Designing a minibinder against a class II aldolase/adducin N-terminal domain

The binder covers a mostly helical surface of its target, a class II aldolase/adducin N-terminal domain-containing protein. Leucines and a methionine form a nonpolar patch there, bordered by charged side chains and the end of the chain. Every structure and outcome here is a prediction, with no experiment behind it.

Target sequence: MEVYKGVKFEVVFISSSPPGDERIAELKEWCLTFHKLGLSPAYNGSCGNLSFRRNNSFIITPSGVNFGKIREDDFVEVKKCDLAKKIVYVIGKNKPSSESMLHYAIYEKRDEVNAIFHGHSREILEHGEELGVVTAREVPYGSVELLEEVLKILGKNNFIILKNHGFLSLGRSMEEAGEIALEKLRSIMDK

Starting binder, 92 residues: MTKKKRKQELVGLLLMMRAFRNPDFFDKLLSKINSGDPSLKSLFRSLWSDASDDDDDDDDDDDDDVVEELMKELKEFLKRRRRRKKKDDDDD

Computed backbone of the complex, before any changes:
């Protein structure tokens, strides 16, 4: 039973066939890595969300997935978002992550970002100010307000802490986005 | 080459995070390292095998080198962590 309710978007399925991309295996491996490292504990029923850019779209984790059990055909391609109408157009058999509009907005603002990894970590939240920029206030997940708070501090930052929620790691590749998160964990352990 | 290095880094980080989060595990691990307890090799090999759908391939030389390097890295981490705990106690 979901206790926390953010503003949701409508999902339009262009096709129910899972997307095909050789890089999906790498994204699945990063999901498993986040799971093993404790970077994807549940927060309001969500383990986080990872995506990579594909031309004019992106491939993202589905809603409600356990990162330790995700399969390659569970991933969803987001072809288009209409942020004003809160509609997300997808290819895949599952609904995309509830944060799909946030990923879309970041990809639209930063042409060089090709991977966006969102996870959850108590340790990162406890050390927030030392690790990166932090959103000014806590807002509901999956909300337009979260997107707005992130965009206010996005700039050129590649590691962003969502106050009392989790983090965003932005990379020019999945390897870079993942390595940023791993480096932050190493930094915490050196404290 | 990079896949093996990534696997090694992941195993090391898993152990470090577990020790970071669990003081009893931290103490046991440090004790085993200082005493040369042979069960450490079994632990590292188990974690190394679990990093993929691996099994029963015999790469003894590579595994021994990886385990030895992981133990050195873990020992340095535990030493740094112990120093940080002392810093927290020494404020007055």

The binder's first helix lays Leu10, Leu13, Leu14, Met16, Met17 and Phe20 across a patch that includes the target's Leu37, Leu182, Leu185 and Met189. Its fourth helix meets the target's C-terminus. Each round edits the incumbent, the best design so far.

Round 1 puts valine in place of Leu13, tyrosine in place of Phe20 and tyrosine in place of Arg21. The predicted effect on binding, judged against the starting design, is a large reduction. The variant has no reliable placement. The edits shorten a side chain resting on the target's Leu37 and Leu182 and remove the charge paired with its Glu123, and either could matter.

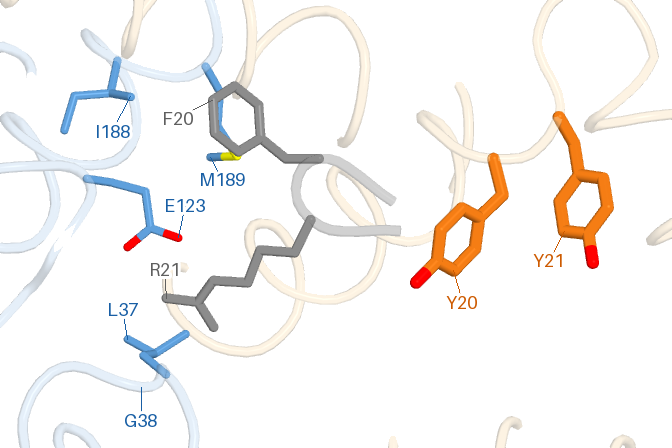
Tyrosines in place of Phe20 and Arg21, overlaid on the earlier pose near the target's Leu37, Glu123 and Met189, with old side chains gray, new ones orange and target residues blue. In every panel, a dashed line is a polar contact in that particular model; the text follows the consensus of the predictions, so the two can differ.

Round 2 brings arginine in place of Phe20, valine in place of Ala51 and lysine in place of Arg84. Predicted affinity turns out higher, and this design becomes the incumbent. Like the phenylalanine, Arg20 lies against the target's Met189, but it also hydrogen bonds to the backbone of Ile188 and Lys191. A donor plausibly suits this exposed chain end. Lys84 adds contact with the target's Asp190 and Val51 only grazes its Lys36; the credit cannot be divided.

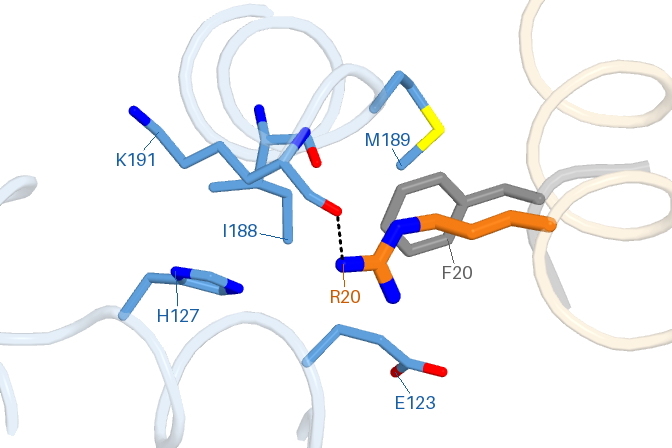
Arginine in place of Phe20, with the target's Glu123, Ile188, Met189 and Lys191.

Round 3 has lysine in place of Gln8, isoleucine in place of Phe44 and tryptophan in place of Phe77. Placed in the incumbent, these shift predicted binding favorably and are kept. Trp77, on the fourth helix, still rests on the target's Met189, and its ring NH offers that residue's backbone a hydrogen bond that phenylalanine cannot. Positions 8 and 44 make no lasting target contact, though they could act through the fold.

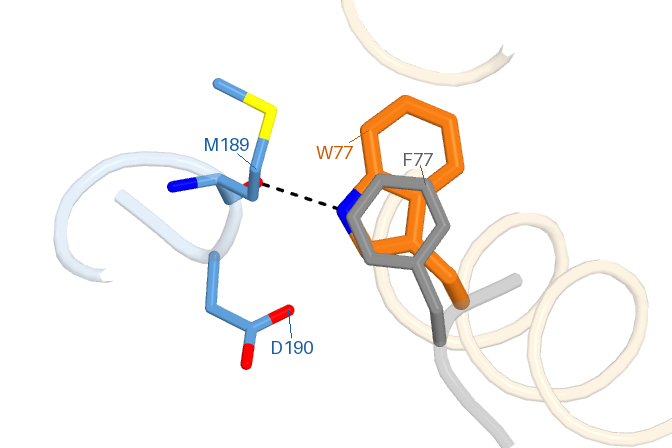
Tryptophan in place of Phe77, beside the target's Met189 and Asp190.

Round 4 tries arginine in place of Leu13, glutamate in place of Met17 and asparagine in place of Arg20. After these edits, the binder shows a large predicted loss in affinity. No dependable pose emerges. Leu13 and Met17 both cover the target's Leu185, so burying charges there is a likely cost. Arg20's backbone bonds are given up too.

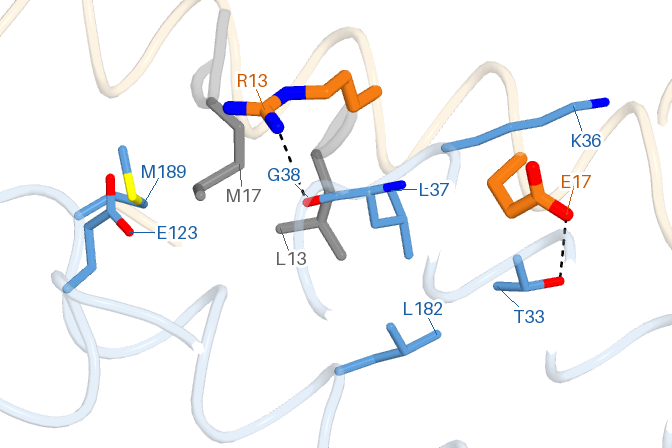
Arginine in place of Leu13 and glutamate in place of Met17, with the target's Leu37, Glu123, Leu182 and Met189.

Round 5 uses aspartate in place of Glu9, valine in place of Met16 and glutamate in place of Arg21. Relative to the incumbent, this variant is predicted to bind worse. Asp9 keeps the salt bridge to the target's Arg186, and Val16 still touches its Met189. Position 21, however, loses its bond to the target's Gly38 backbone and trades a salt bridge with Glu123 for like-charge repulsion, the most evident liability.

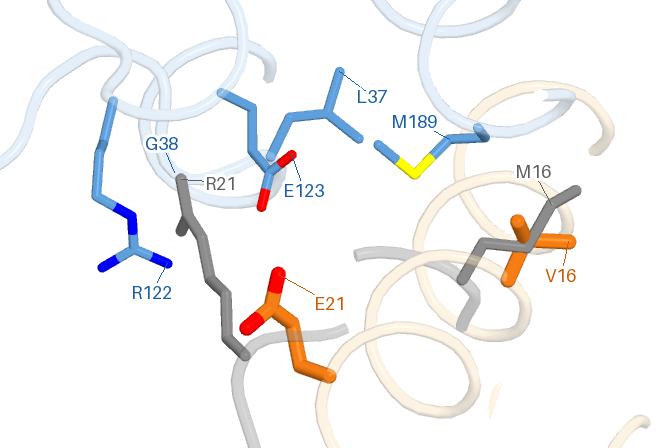
Glutamate in place of Arg21 and valine in place of Met16, near the target's Gly38, Glu123 and Met189.

Round 6 enters isoleucine in place of Leu14, and predicted binding improves, giving a new incumbent. The leucine touches only the target's Leu37 by this stage, whereas isoleucine also reaches Lys36. The branched side chain may fit this edge of the patch better, although the binder's Arg6 and Leu10 lose some packing.

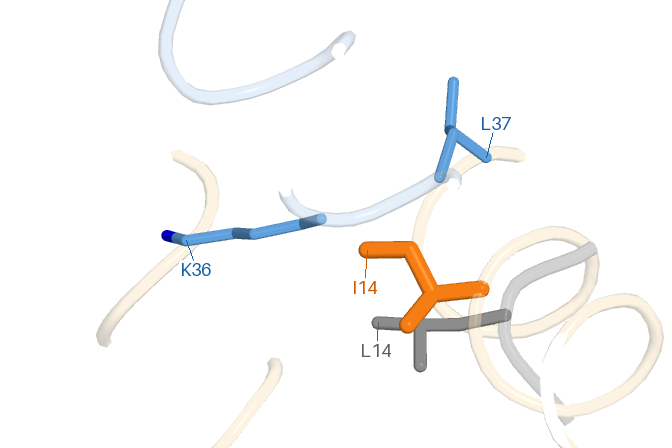
Isoleucine in place of Leu14, against the target's Lys36 and Leu37.

Round 7 sets aspartate in place of Glu9, aspartate in place of Met16 and glutamine in place of Arg21. The computed effect on binding is a steep reduction. The binder shifts on the surface. Asp9 loses the target's Arg186, Asp16 presses a charge against its nonpolar Met189, and Gln21 hydrogen bonds to its Glu123 without pairing charges. All three may contribute.

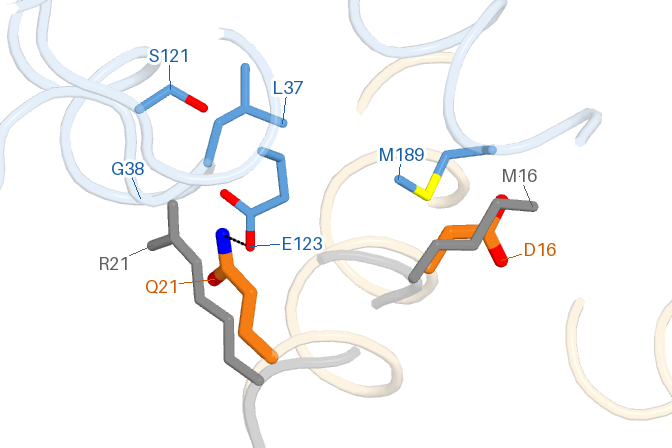
Glutamine in place of Arg21 and aspartate in place of Met16, near the target's Gly38, Glu123 and Met189.

Round 8 introduces methionine in place of Arg6 and leucine in place of Arg80. Predicted affinity comes out about unchanged, so the incumbent stays. Met6 swaps salt bridges to the target's Glu175 and Glu179 for packing on Trp30 and Glu179, while Leu80 abandons the bridge to Asp190. These peripheral charge pairs may be worth little in water, or the new packing may compensate.

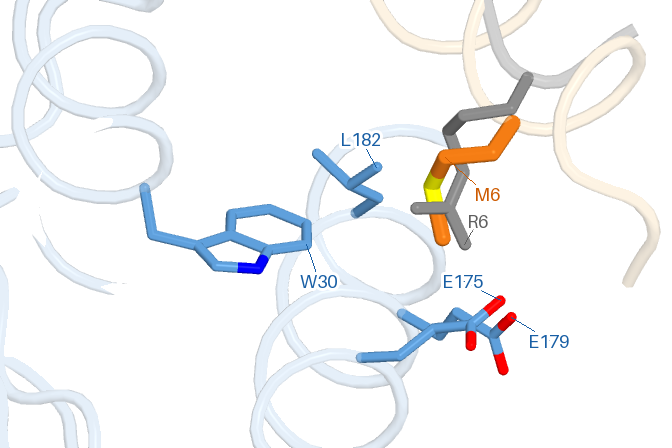
Methionine in place of Arg6, among the target's Trp30, Glu175, Glu179 and Leu182.

Round 9 tests isoleucine in place of Asp50, alanine in place of Val51 and methionine in place of Arg81. Together they leave modelled binding about where it was, and are not kept. Positions 50 and 81 exchange hydrogen bonds for packing, on the target's Lys36 and Asp190 respectively, and Ala51 loses only glancing contacts. The trades appear to balance.

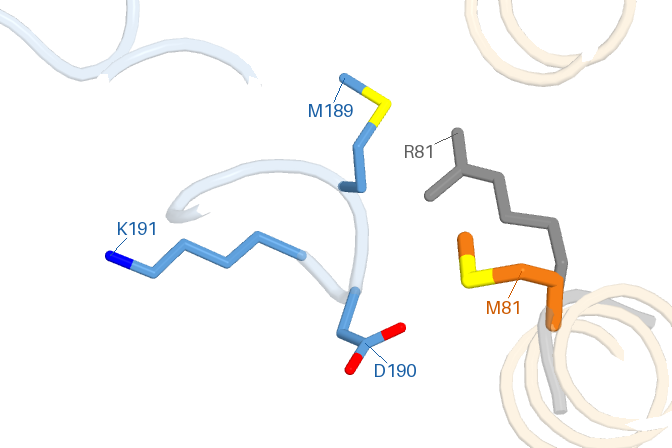
Methionine in place of Arg81, by the target's Met189, Asp190 and Lys191.

Round 10 puts histidine in place of Leu13, valine in place of Arg20 and serine in place of Arg21. After these edits, predicted affinity falls far below the incumbent's. The variant finds no convincing pose. A polar ring replaces the leucine lying on the target's Leu182, Leu185 and Met189, and both arginines' hydrogen bonds are forfeited, so several causes are possible.

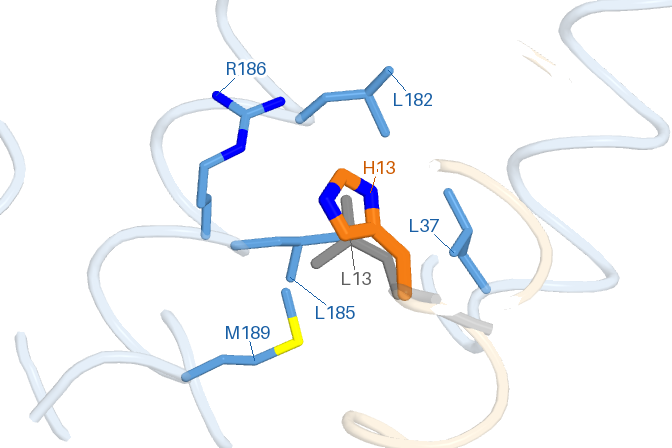
Histidine in place of Leu13, with the target's Leu37, Leu182, Leu185 and Met189.

Round 11 has threonine in place of Leu10 and asparagine in place of Arg20. The variant is predicted to bind better than the incumbent, and replaces it. Asn20 gives up the bonds to the target's terminal backbone, donates one to Glu123 instead, and stays against Met189. Thr10 only brushes the target, while the binder's Arg6 regains the target's Trp30. Neither edit is isolated, but the tolerance of asparagine here points to the charges at 13 and 17 as the trouble in round 4.

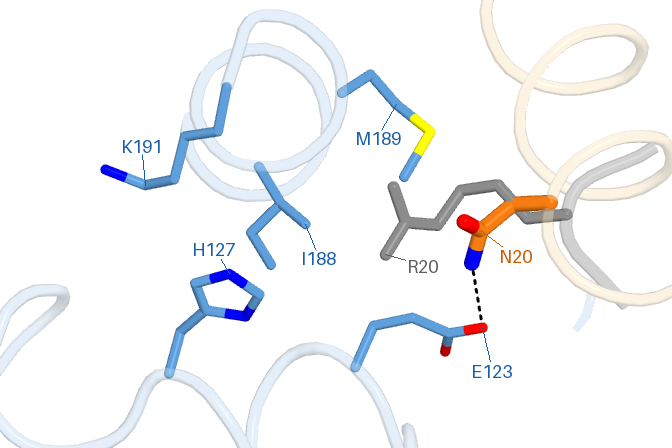
Asparagine in place of Arg20, with the target's Glu123, Ile188, Met189 and Lys191.

Round 12 enters phenylalanine in place of Met17 and lysine in place of Arg81, and predicted binding deteriorates. Phe17 keeps methionine's partners and adds the target's Ile188, yet the neighboring Asn20 loses its bond to Glu123, perhaps crowded by the rigid ring. Lys81 bonds to the target's Lys191 backbone, where arginine held that of Ile188 and Met189.

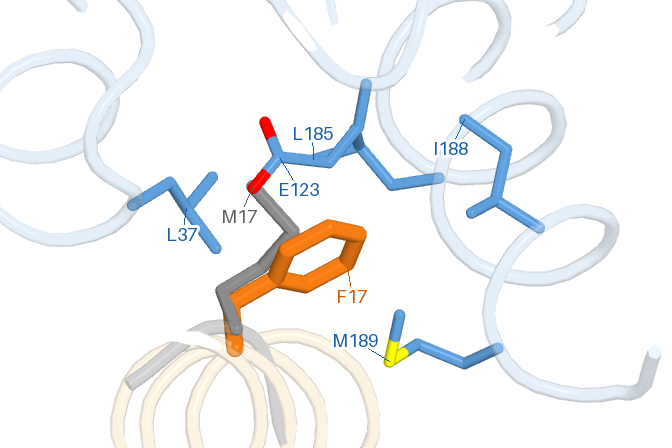
Phenylalanine in place of Met17, among the target's Glu123, Leu185, Ile188 and Met189.

Round 13 brings glutamine in place of Met17, arginine in place of Asn20 and glutamate in place of Asp53. The predicted effect on binding is a reduction. Gln17 bonds to the target's Leu37 backbone but lays a polar amide over Leu185 and Met189, probably a poor exchange. Arg20 trades the hydrogen bond with the target's Glu123 for one to its Ile188 backbone. Position 53 stays clear of the target.

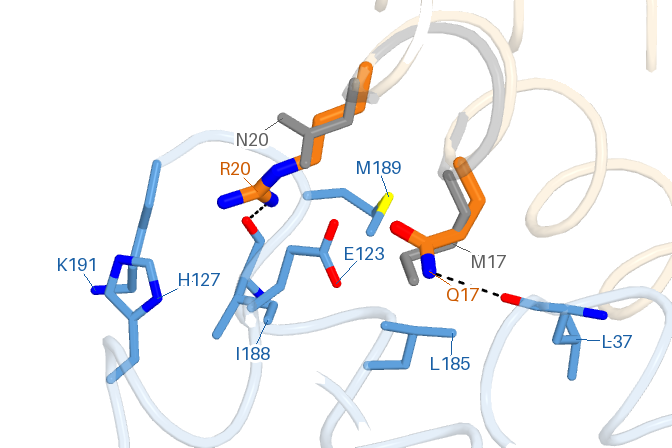
Glutamine in place of Met17 and arginine in place of Asn20, near the target's Leu37, Glu123, Leu185 and Ile188.

Round 14 uses lysine in place of Arg6, methionine in place of Leu13 and serine in place of Asp53. Computed affinity is essentially unchanged, and the incumbent stands. Flexible, nonpolar Met13 keeps leucine's contacts and extends to the target's Leu37 and Met189. Lys6 retains the salt bridge to the target's Glu175 but loses packing, and Ser53 bonds to its Glu29.

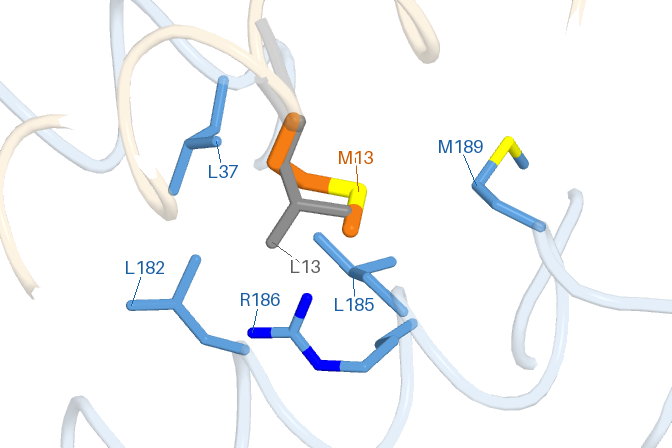
Methionine in place of Leu13, among the target's Leu37, Leu182, Leu185 and Met189.

Round 15 sets lysine in place of Met1, tryptophan in place of Leu13 and phenylalanine in place of Met16. In the incumbent, these shift predicted binding sharply for the worse. Both rings find the target's Ile188 and Met189, but the binder moves: Ile14 leaves the target's Leu37, and Met17 leaves its Leu185 and Met189. The added bulk seems to displace existing packing. Lys1 also loses touch with the target's Glu179.

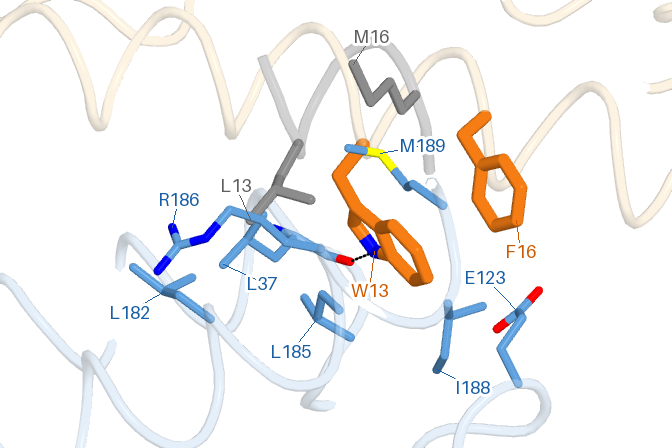
Tryptophan in place of Leu13 and phenylalanine in place of Met16, with the target's Leu37, Leu185, Ile188 and Met189.

Round 16 tries valine in place of Leu43, threonine in place of Ser52 and tyrosine in place of Arg81. Afterwards, the binder shows a predicted loss in affinity. Tyr81 makes no lasting contact where arginine bonded to the target's Ile188 and Met189 backbone, a plausible cause. Positions 43 and 52 have little or no target contact, but effects on the fold remain possible.

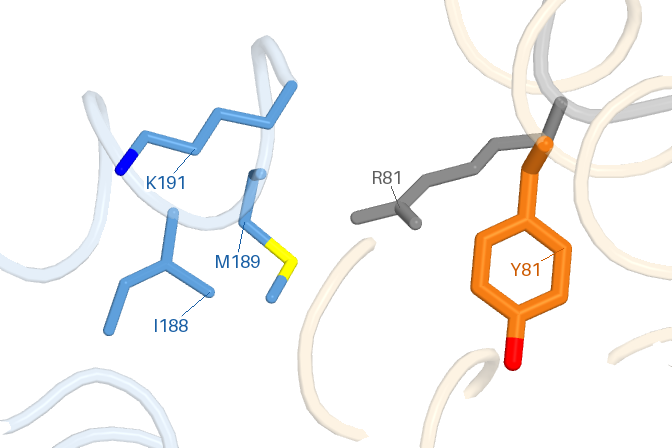
Tyrosine in place of Arg81, near the target's Ile188, Met189 and Lys191.

Round 17 puts leucine in place of Ile33, in the binder's second helix. This variant is expected to bind about the same as the incumbent, and is not kept. Neither side chain engages the target, and the two are similar in size and chemistry.

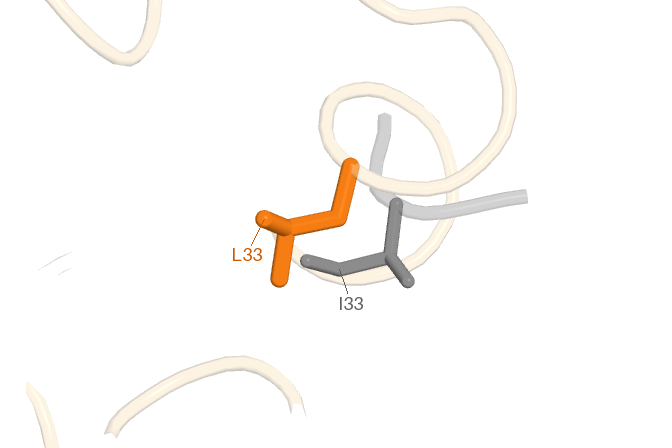
Leucine in place of Ile33, with no target residue close enough to draw.

The best design is that of round 11, predicted to bind far better than the start and with a confidently modelled interface. It carries forward Lys8, Thr10, Ile14, Asn20, Ile44, Val51, Trp77 and Lys84.

Final binder: MTKKKRKKETVGLILMMRANRNPDFFDKLLSKINSGDPSLKSLIRSLWSDVSDDDDDDDDDDDDDVVEELMKELKEWLKRRRRKKKKDDDDD

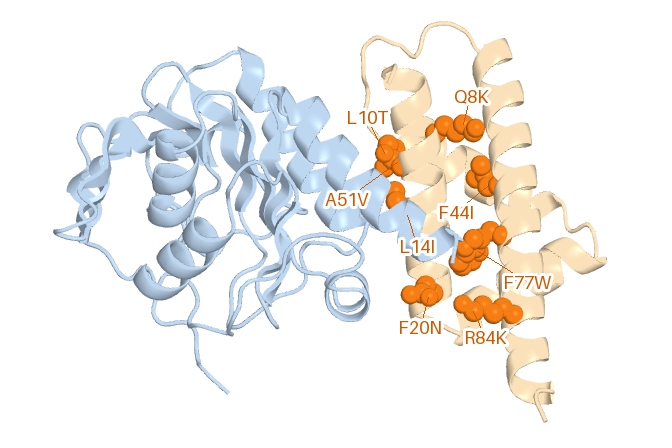
The final complex, with the target pale blue, the binder pale orange and side chains that differ from the start as orange spheres.

The predictions favor medium-sized nonpolar side chains over the target's Leu37, Leu182, Leu185 and Met189: leucine or methionine at binder position 13, isoleucine at 14, and methionine at 16 and 17. Around this core they favor hydrogen-bond donors, with Asn20 and Arg21 facing the target's Glu123, and Trp77 and Arg81 facing its C-terminal backbone. Binder positions 6, 50 and 80 look more forgiving. Designs are predicted to fare worse with charged, polar, shortened or aromatic residues at 13, 16 or 17, and whenever Arg21 is replaced. Those edits all come in combinations, so the patterns are firmer than the verdict on any single residue.